Engineer: The target is a DUF3168 domain-containing protein from Pseudonocardiaceae: MNDSIDYARQVSQAVLDRLGDLSPPWQVLAVEEHVETAAPPPGLTMPNSLLVTIGGGDGSVQVYFSLDVPVDEATVATAGQIQDHAIEESVGAALPPCPGHRHPLSARLIDGVANWVCPHDATYHREPILPPD

The starting antibody Fv, numbered sequentially along each chain, is: VH: QVQLVQSGPEVKKPGASVKVSCKASGYKFKNYIMSWVRQAPGQGLEWLGWINAFFGRINYAQKFQGRVTMTTDTSTSTASMELRSLRSDDTAVYYCARLVMTLLNYYVGLIIAAFDPWGQGTLVTVSS VL: DIQMTQSPVSLSASVGDRVTITCRASQSISKYLNWYQQKPGRAPKLLIYYADNLHTGGPSRFSGRGSETEFSLTISSLQPEDFATYYCQQTLSYPLTFGQGTKLEIK

Predicted structure:
Amino acid sequence: MNDSIDYARQVSQAVLDRLGDLSPPWQVLAVEEHVETAAPPPGLTMPNSLLVTIGGGDGSVQVYFSLDVPVDEATVATAGQIQDHAIEESVGAALPPCPGHRHPLSARLIDGVANWVCPHDATYHREPILPPD
Amino acid sequence: QVQLVQSGPEVKKPGASVKVSCKASGYKFKNYIMSWVRQAPGQGLEWLGWINAFFGRINYAQKFQGRVTMTTDTSTSTASMELRSLRSDDTAVYYCARLVMTLLNYYVGLIIAAFDPWGQGTLVTVSS
Amino acid sequence: DIQMTQSPVSLSASVGDRVTITCRASQSISKYLNWYQQKPGRAPKLLIYYADNLHTGGPSRFSGRGSETEFSLTISSLQPEDFATYYCQQTLSYPLTFGQGTKLEIK
Repeated sequence: MNDSIDYARQVSQAVLDRLGDLSPPWQVLAVEEHVETAAPPPGLTMPNSLLVTIGGGDGSVQVYFSLDVPVDEATVATAGQIQDHAIEESVGAALPPCPGHRHPLSARLIDGVANWVCPHDATYHREPILPPD
Repeated sequence: QVQLVQSGPEVKKPGASVKVSCKASGYKFKNYIMSWVRQAPGQGLEWLGWINAFFGRINYAQKFQGRVTMTTDTSTSTASMELRSLRSDDTAVYYCARLVMTLLNYYVGLIIAAFDPWGQGTLVTVSS
Repeated sequence: DIQMTQSPVSLSASVGDRVTITCRASQSISKYLNWYQQKPGRAPKLLIYYADNLHTGGPSRFSGRGSETEFSLTISSLQPEDFATYYCQQTLSYPLTFGQGTKLEIK
């Protein structure tokens, strides 16, 4: 059994570390339990999530870490959310950079494990978002 | 191959408790959710709840809230379900089933979910 | 709770027949519906997921269709091994609920 708040913080920090030098640097500011009280999205997701607050300089953004899906699904989803914000704030930089290419890596599942992969050829580059247990 | 193998049949008296175990193999146990479903004789299927093996998070069907406890042991890849204060209408075959979920679109919350595979079932008989 | 109602409750058909089983939800469930096959004395097996996707290894004679509140499972050419009870299941919301089942008997 793993502490979900600690795990979500670990995932979010690992994503920020892999993105590299944002200016100003982003930090995980908070991870909190979140129970959706408005009409939730359709399907089984999102009624139970953690809310991760990430900030740098004079602003912050919030992303979700789902507690209602398998852990590596949640990891991929959170990584994608953080990535989307980082690319938007960096005027379209390739974050995280795909080695040897001009495009970013994509968060995906490879054999049920969350990875950063080359979107054009996962055999060209893949790396776990978190180290294996 | 993915397999779920359950403990053997149980005969219990009203008021007792029963614990059914489910041993998983062929996949990364802690990375999936395990559900429990029962089927009374000649009846349909009824969902009891699920447990997230990685975080230990639990979702019990409201009908069983307070009477059911679900646990996992990741070192043995085993899920267990305990049903307390048994009544004669708890007589059923109890199944564990792996809940497979795929997140197709985070932003709209599109998840495909299904039970695959199921254990062979454990008959629990409650009689005086 | 979302109630799932199947029809017919049972039916008999001959090998080679085209068979259709229906499932109605008490409210819209989009395409969040699965079909399971259960043979006597056996655990259910996943057959169709997300209304119309055949599970890996399932026979191509099985197909699903529908959305919102009305769904069907069709067997295009019934085989002797298709004798079973078929259950639909919604996955839109908790508690997860099943139809009462349709028992298919081969003549």

Where does it sit?

Analyst: Mostly across target residues 64–84 and the target's N-terminus. Heavy-chain CDR-H2 covers target N2, Y7, L67 and V71, CDR-H3 reaches from target V69 to D84, and light-chain Y94 rests on target L44. All structures and binding outcomes here are computer predictions, not measurements.

Engineer: Rate heavy-chain L103→I + heavy-chain Y107→N + light-chain Y94→P: helps, hurts, or neutral?

Analyst: Hurts, by prediction. In CDR-H3, the backbone of heavy-chain L103 hydrogen-bonds to target E73, while heavy-chain Y107 bonds to target D84. Light-chain Y94 covers target L44. Removing two tyrosines may cost reach and packing, but the variant has no reliable pose to show it.

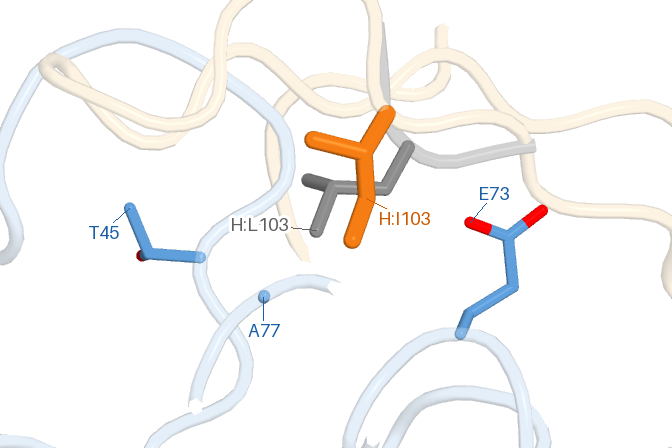
Heavy-chain L103→I, with the old side chain gray, the new one orange, and target T45, E73 and A77 blue. Here and below, any dashes link polar atoms that lie close in one sampled model; the description keeps to bonds found in a majority of the models.

Engineer: Should I expect heavy-chain N52→A + T102→Q + Y106→H to leave binding intact, or change it?

Analyst: Expect a change for the worse. Heavy-chain N52 and T102 only graze the target, whereas heavy-chain Y106 lies against target Y64, A77 and Q81. Histidine may cover that patch less well, though the new pose is uncertain and the edits cannot be separated.

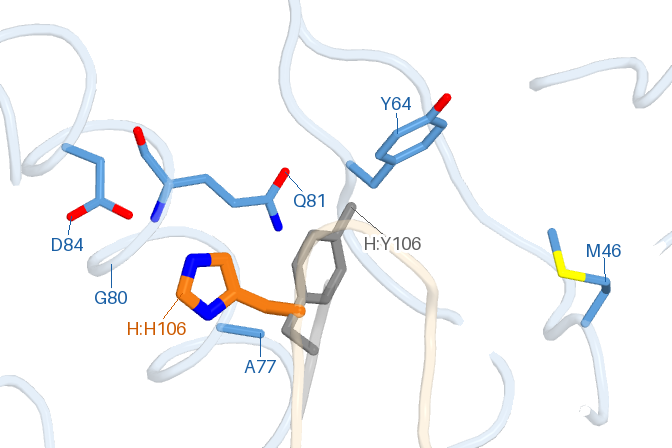
Heavy-chain Y106→H beside target Y64, A77, Q81 and D84.

Engineer: Heavy-chain A113→S + light-chain Y32→E + light-chain L96→T: good idea or bad idea for binding?

Analyst: Bad idea; predicted binding drops sharply. Heavy-chain A113 and light-chain L96 brush target L44, and light-chain Y32 has no stable contact. All three replacements are more polar, which may suit that leucine poorly or disturb packing between the antibody's chains. No dependable pose emerges to settle it.

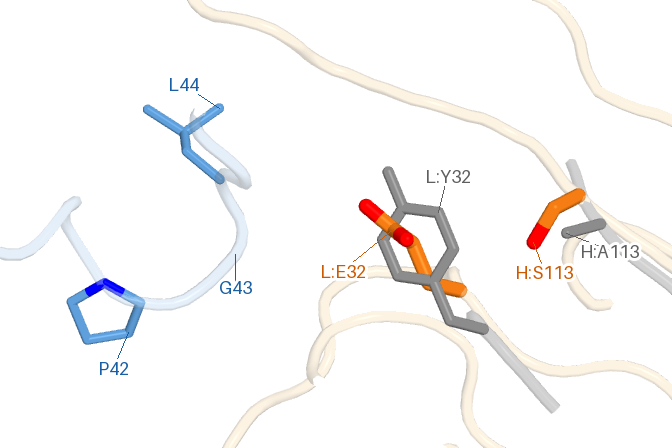
Light-chain Y32→E and heavy-chain A113→S near target P42, G43 and L44.

Engineer: Describe how heavy-chain N52→M + heavy-chain G109→R + light-chain S93→A binds compared with the running best.

Analyst: It is predicted to bind more tightly, and all three edits carry forward. Heavy-chain G109 has no stable contact, but arginine there forms a salt bridge with target E36 and lies against target P47 and Y64, using both its charged tip and its long stem. The other two positions touch only lightly before and after. Heavy-chain R57 also gains a hydrogen bond to the backbone of target L67. The new arginine is a plausible cause, but no variant isolates it.

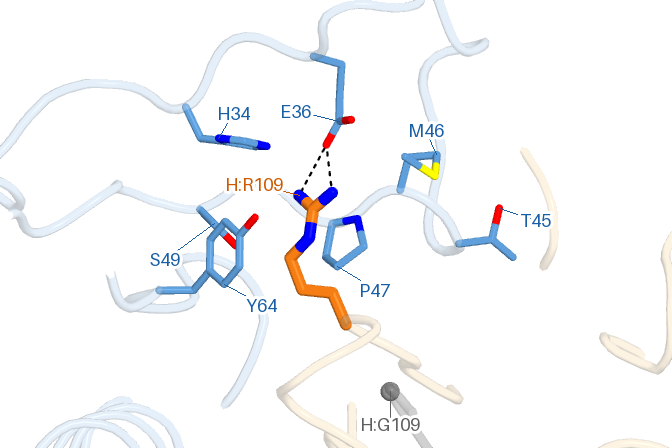
Heavy-chain G109→R with target E36, P47 and Y64.

Engineer: Rate heavy-chain F55→I + heavy-chain Y106→F + light-chain A93→V: helps, hurts, or neutral?

Analyst: Hurts badly in the prediction. In the running best, heavy-chain F55 of CDR-H2 nestles among target N2, D3, S4, Y7, F65, L67 and V71, and heavy-chain Y106 hydrogen-bonds to target D84. Light-chain A93 merely skims target P42 and G43. Isoleucine lacks the broad ring and phenylalanine lacks the hydroxyl, so either loss could matter. The variant cannot be placed reliably.

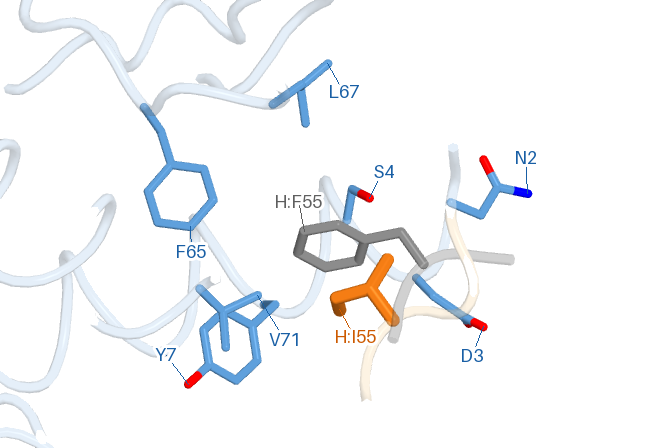
Heavy-chain F55→I among target N2, Y7, F65, L67 and V71.

Engineer: Should I expect heavy-chain Y106→R to leave binding intact, or change it?

Analyst: Expect it to stay about intact, so the running best keeps tyrosine. Packing against target A77 and Q81 and the bond to target D84 give way to a hydrogen bond with target Q83. Those tyrosine contacts therefore seem dispensable, at least when another long polar side chain finds a partner.

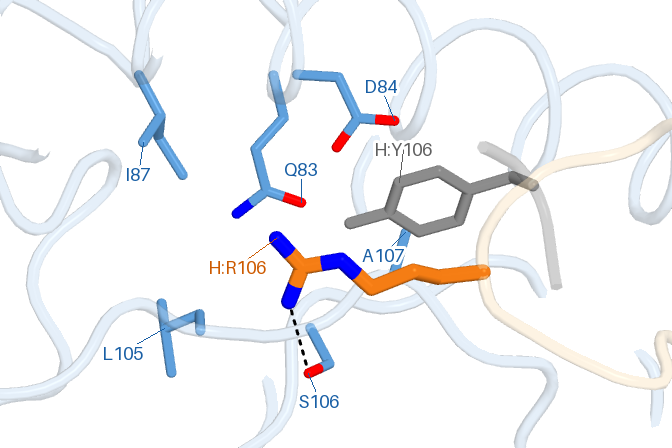
Heavy-chain Y106→R near target Q83 and D84, with the old binder laid onto the new pose.

Engineer: Heavy-chain F55→L + light-chain A93→P + light-chain Y94→S: good idea or bad idea?

Analyst: Bad idea; computed binding falls steeply. The edits remove the heavy-chain ring lodged by target Y7 and F65, and the light-chain ring covering target G43 and L44. Proline at the lightly touching light-chain position 93 could also bend CDR-L3. Lost aromatic packing is a reasonable inference, but there is no trustworthy new pose.

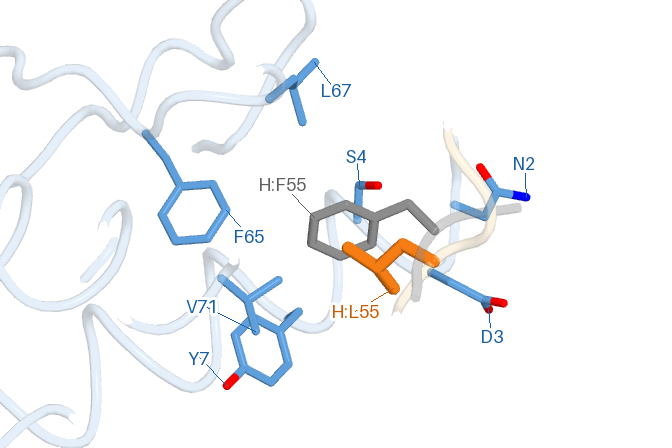
Heavy-chain F55→L among target Y7, F65, L67 and V71.

Engineer: Describe how light-chain L92→Q binds compared with the running best.

Analyst: It is modelled to bind about equally, and the edit is not kept. The leucine touches target T45 and makes a backbone-to-backbone hydrogen bond with target L44, while glutamine rests on target P42 instead. Meanwhile CDR-H3 gains contacts with target M46 and the backbone of target Q81, and heavy-chain R109 loses its packing against target Y64. These exchanges may cancel out.

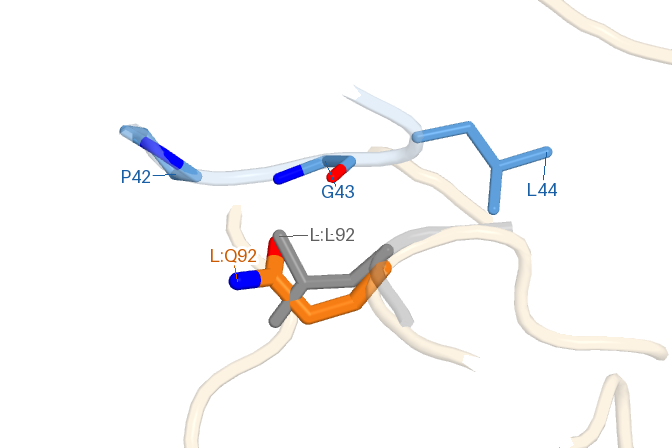
Light-chain L92→Q by target P42, G43 and L44, with the old binder laid onto the new pose.

Engineer: Rate heavy-chain F54→G + heavy-chain R109→Y + light-chain L96→I: helps, hurts, or neutral?

Analyst: Hurts, by a large predicted margin. Heavy-chain F54 contacts target N2, Y7 and V71, and its backbone hydrogen-bonds to that asparagine. Glycine removes the ring and may loosen the loop. Tyrosine cannot reproduce heavy-chain R109's salt bridge to target E36, and the light-chain edit reshapes a side chain touching target L44. With the pose unresolved, any of them could contribute.

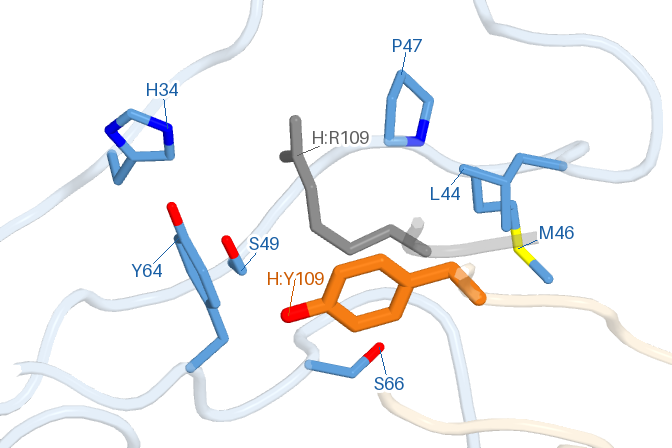
Heavy-chain R109→Y near target M46, P47 and Y64.

Engineer: Should I expect heavy-chain N31→V to leave binding intact, or change it?

Analyst: Expect a change for the better, and valine joins the running best. This CDR-H1 position gives up a hydrogen bond to target D72 but stays against target V71. A nonpolar neighbor may suit that valine better, and a hydrogen bond can be worth little when water competes for it. Elsewhere, light-chain Y32 gains contact with target G43, and light-chain L92 loses its backbone bond to target L44.

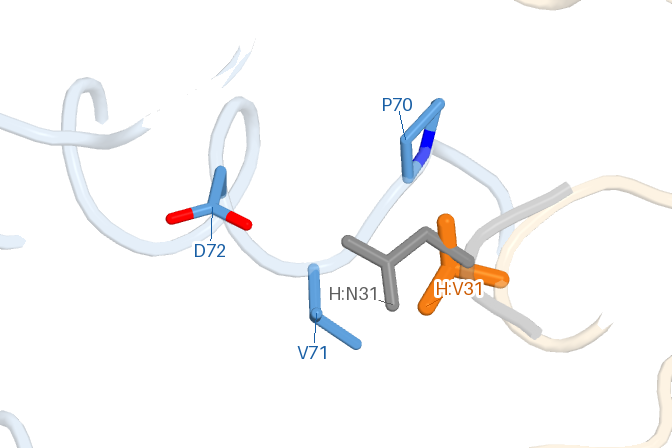
Heavy-chain N31→V beside target P70, V71 and D72.

Engineer: Heavy-chain M101→F: good idea or bad idea for binding?

Analyst: Bad idea; predicted affinity drops a long way. This CDR-H3 methionine fits against target D68 and V69, whereas phenylalanine meets target V69, P70 and E73. The ring still makes contact, so the trouble may be shape: a flexible chain can follow this loop where a rigid ring cannot.

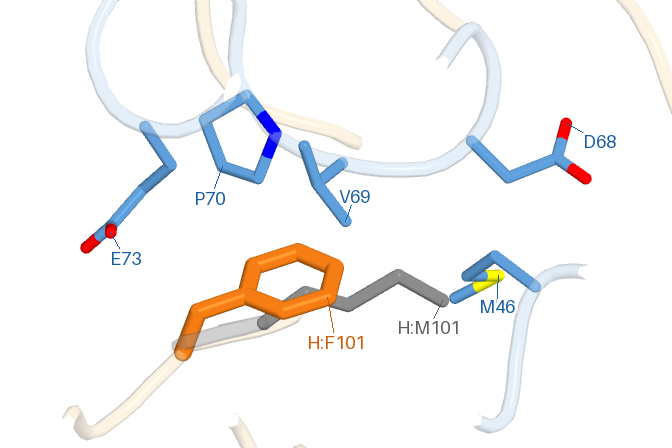
Heavy-chain M101→F by target D68, V69, P70 and E73, with the old binder laid onto the new pose.

Engineer: Describe how heavy-chain A114→W binds compared with the running best.

Analyst: It binds more tightly in the prediction, and the edit carries forward. Neither residue touches the target consistently, so direct contacts do not explain the gain. Heavy-chain L103 does acquire packing against target V69, suggesting that tryptophan may influence how CDR-H3 sits.

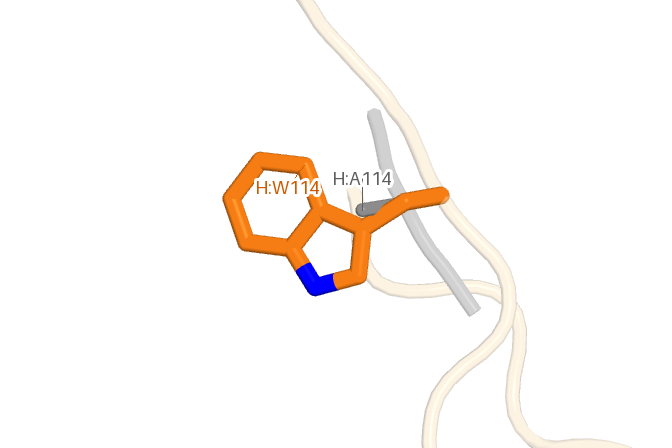
Heavy-chain A114→W, with no target residue close enough to draw.

Engineer: Rate heavy-chain F55→R + light-chain L92→K + light-chain Y94→R: helps, hurts, or neutral?

Analyst: Hurts severely, as modelled. Charged side chains replace the heavy-chain ring among target Y7, F65, L67 and V71 and the light-chain ring on target L44. Light-chain L92, whose backbone now bonds to that of target T45, becomes charged too. Burying charge against nonpolar surfaces is probably costly, though no credible pose is available to confirm it.

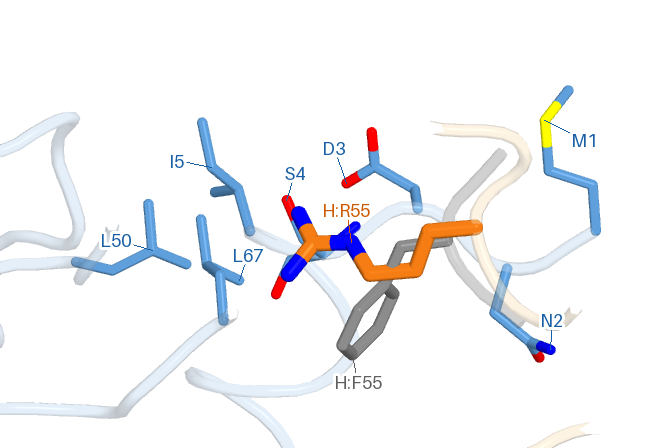
Heavy-chain F55→R near target N2, D3, S4 and L67, with the variant laid onto the earlier design's pose.

Engineer: Should I expect heavy-chain R57→Y to leave binding intact, or change it?

Analyst: Expect a large change for the worse. This CDR-H2 arginine forms a salt bridge with target D68, touches target N48 and L67, and hydrogen-bonds to the latter's backbone. Tyrosine keeps the leucine packing and bonds to target S4, but loses the rest, and heavy-chain M101 loses contact with target V69. The new hydrogen bond apparently cannot make up for the arginine's network.

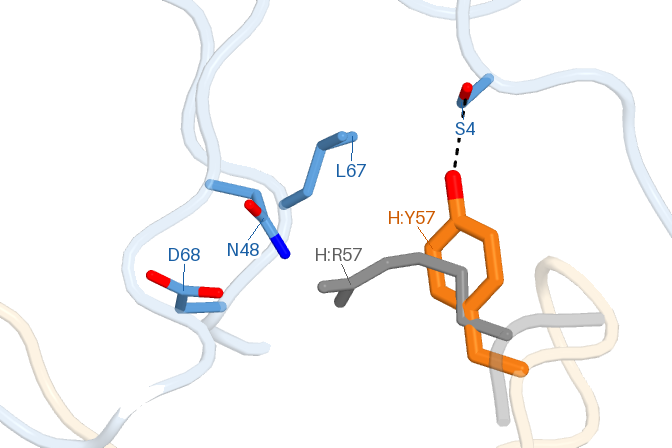
Heavy-chain R57→Y with target S4, N48, L67 and D68.

Engineer: Which design is best overall?

Analyst: The one carrying heavy-chain N31→V + N52→M + G109→R + A114→W and light-chain S93→A. Its interface is confidently modelled, and its predicted binding is far better than the start's. Its sequence is: VH: QVQLVQSGPEVKKPGASVKVSCKASGYKFKVYIMSWVRQAPGQGLEWLGWIMAFFGRINYAQKFQGRVTMTTDTSTSTASMELRSLRSDDTAVYYCARLVMTLLNYYVRLIIAWFDPWGQGTLVTVSS VL: DIQMTQSPVSLSASVGDRVTITCRASQSISKYLNWYQQKPGRAPKLLIYYADNLHTGGPSRFSGRGSETEFSLTISSLQPEDFATYYCQQTLAYPLTFGQGTKLEIK

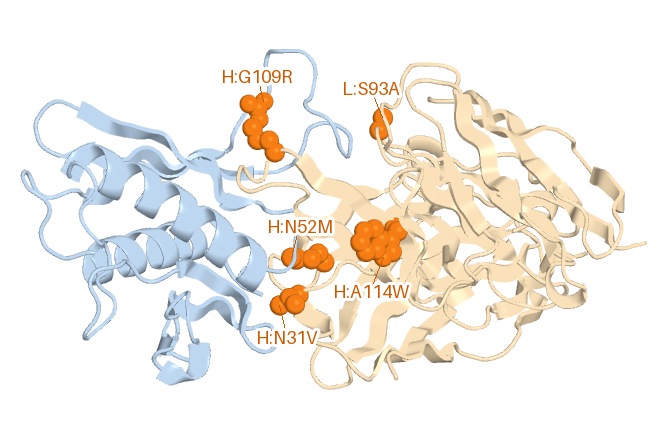
The whole final complex, with the target pale blue, the binder pale orange, and side chains that differ from the start as orange spheres.

Engineer: What does this target want from a binder?

Analyst: The predictions favor arginine at heavy-chain 57, facing target L67 and D68, and flexible methionine at heavy-chain 101, along target D68 and V69. Single edits support both, since an aromatic replacement at either is heavily penalized. They also favor valine at heavy-chain 31 against target V71, and tryptophan at heavy-chain 114, away from direct contact.

Combined edits point, less firmly, to phenylalanines at heavy-chain 54 and 55 around target N2, Y7 and V71, arginine at heavy-chain 109 for target E36, and tyrosine at light-chain 94 over target L44. Heavy-chain 106 tolerates arginine, and light-chain 92 tolerates glutamine. The predictions argue against shrinking or charging the rings at heavy-chain 55 and light-chain 94, and against making the surroundings of target L44 more polar.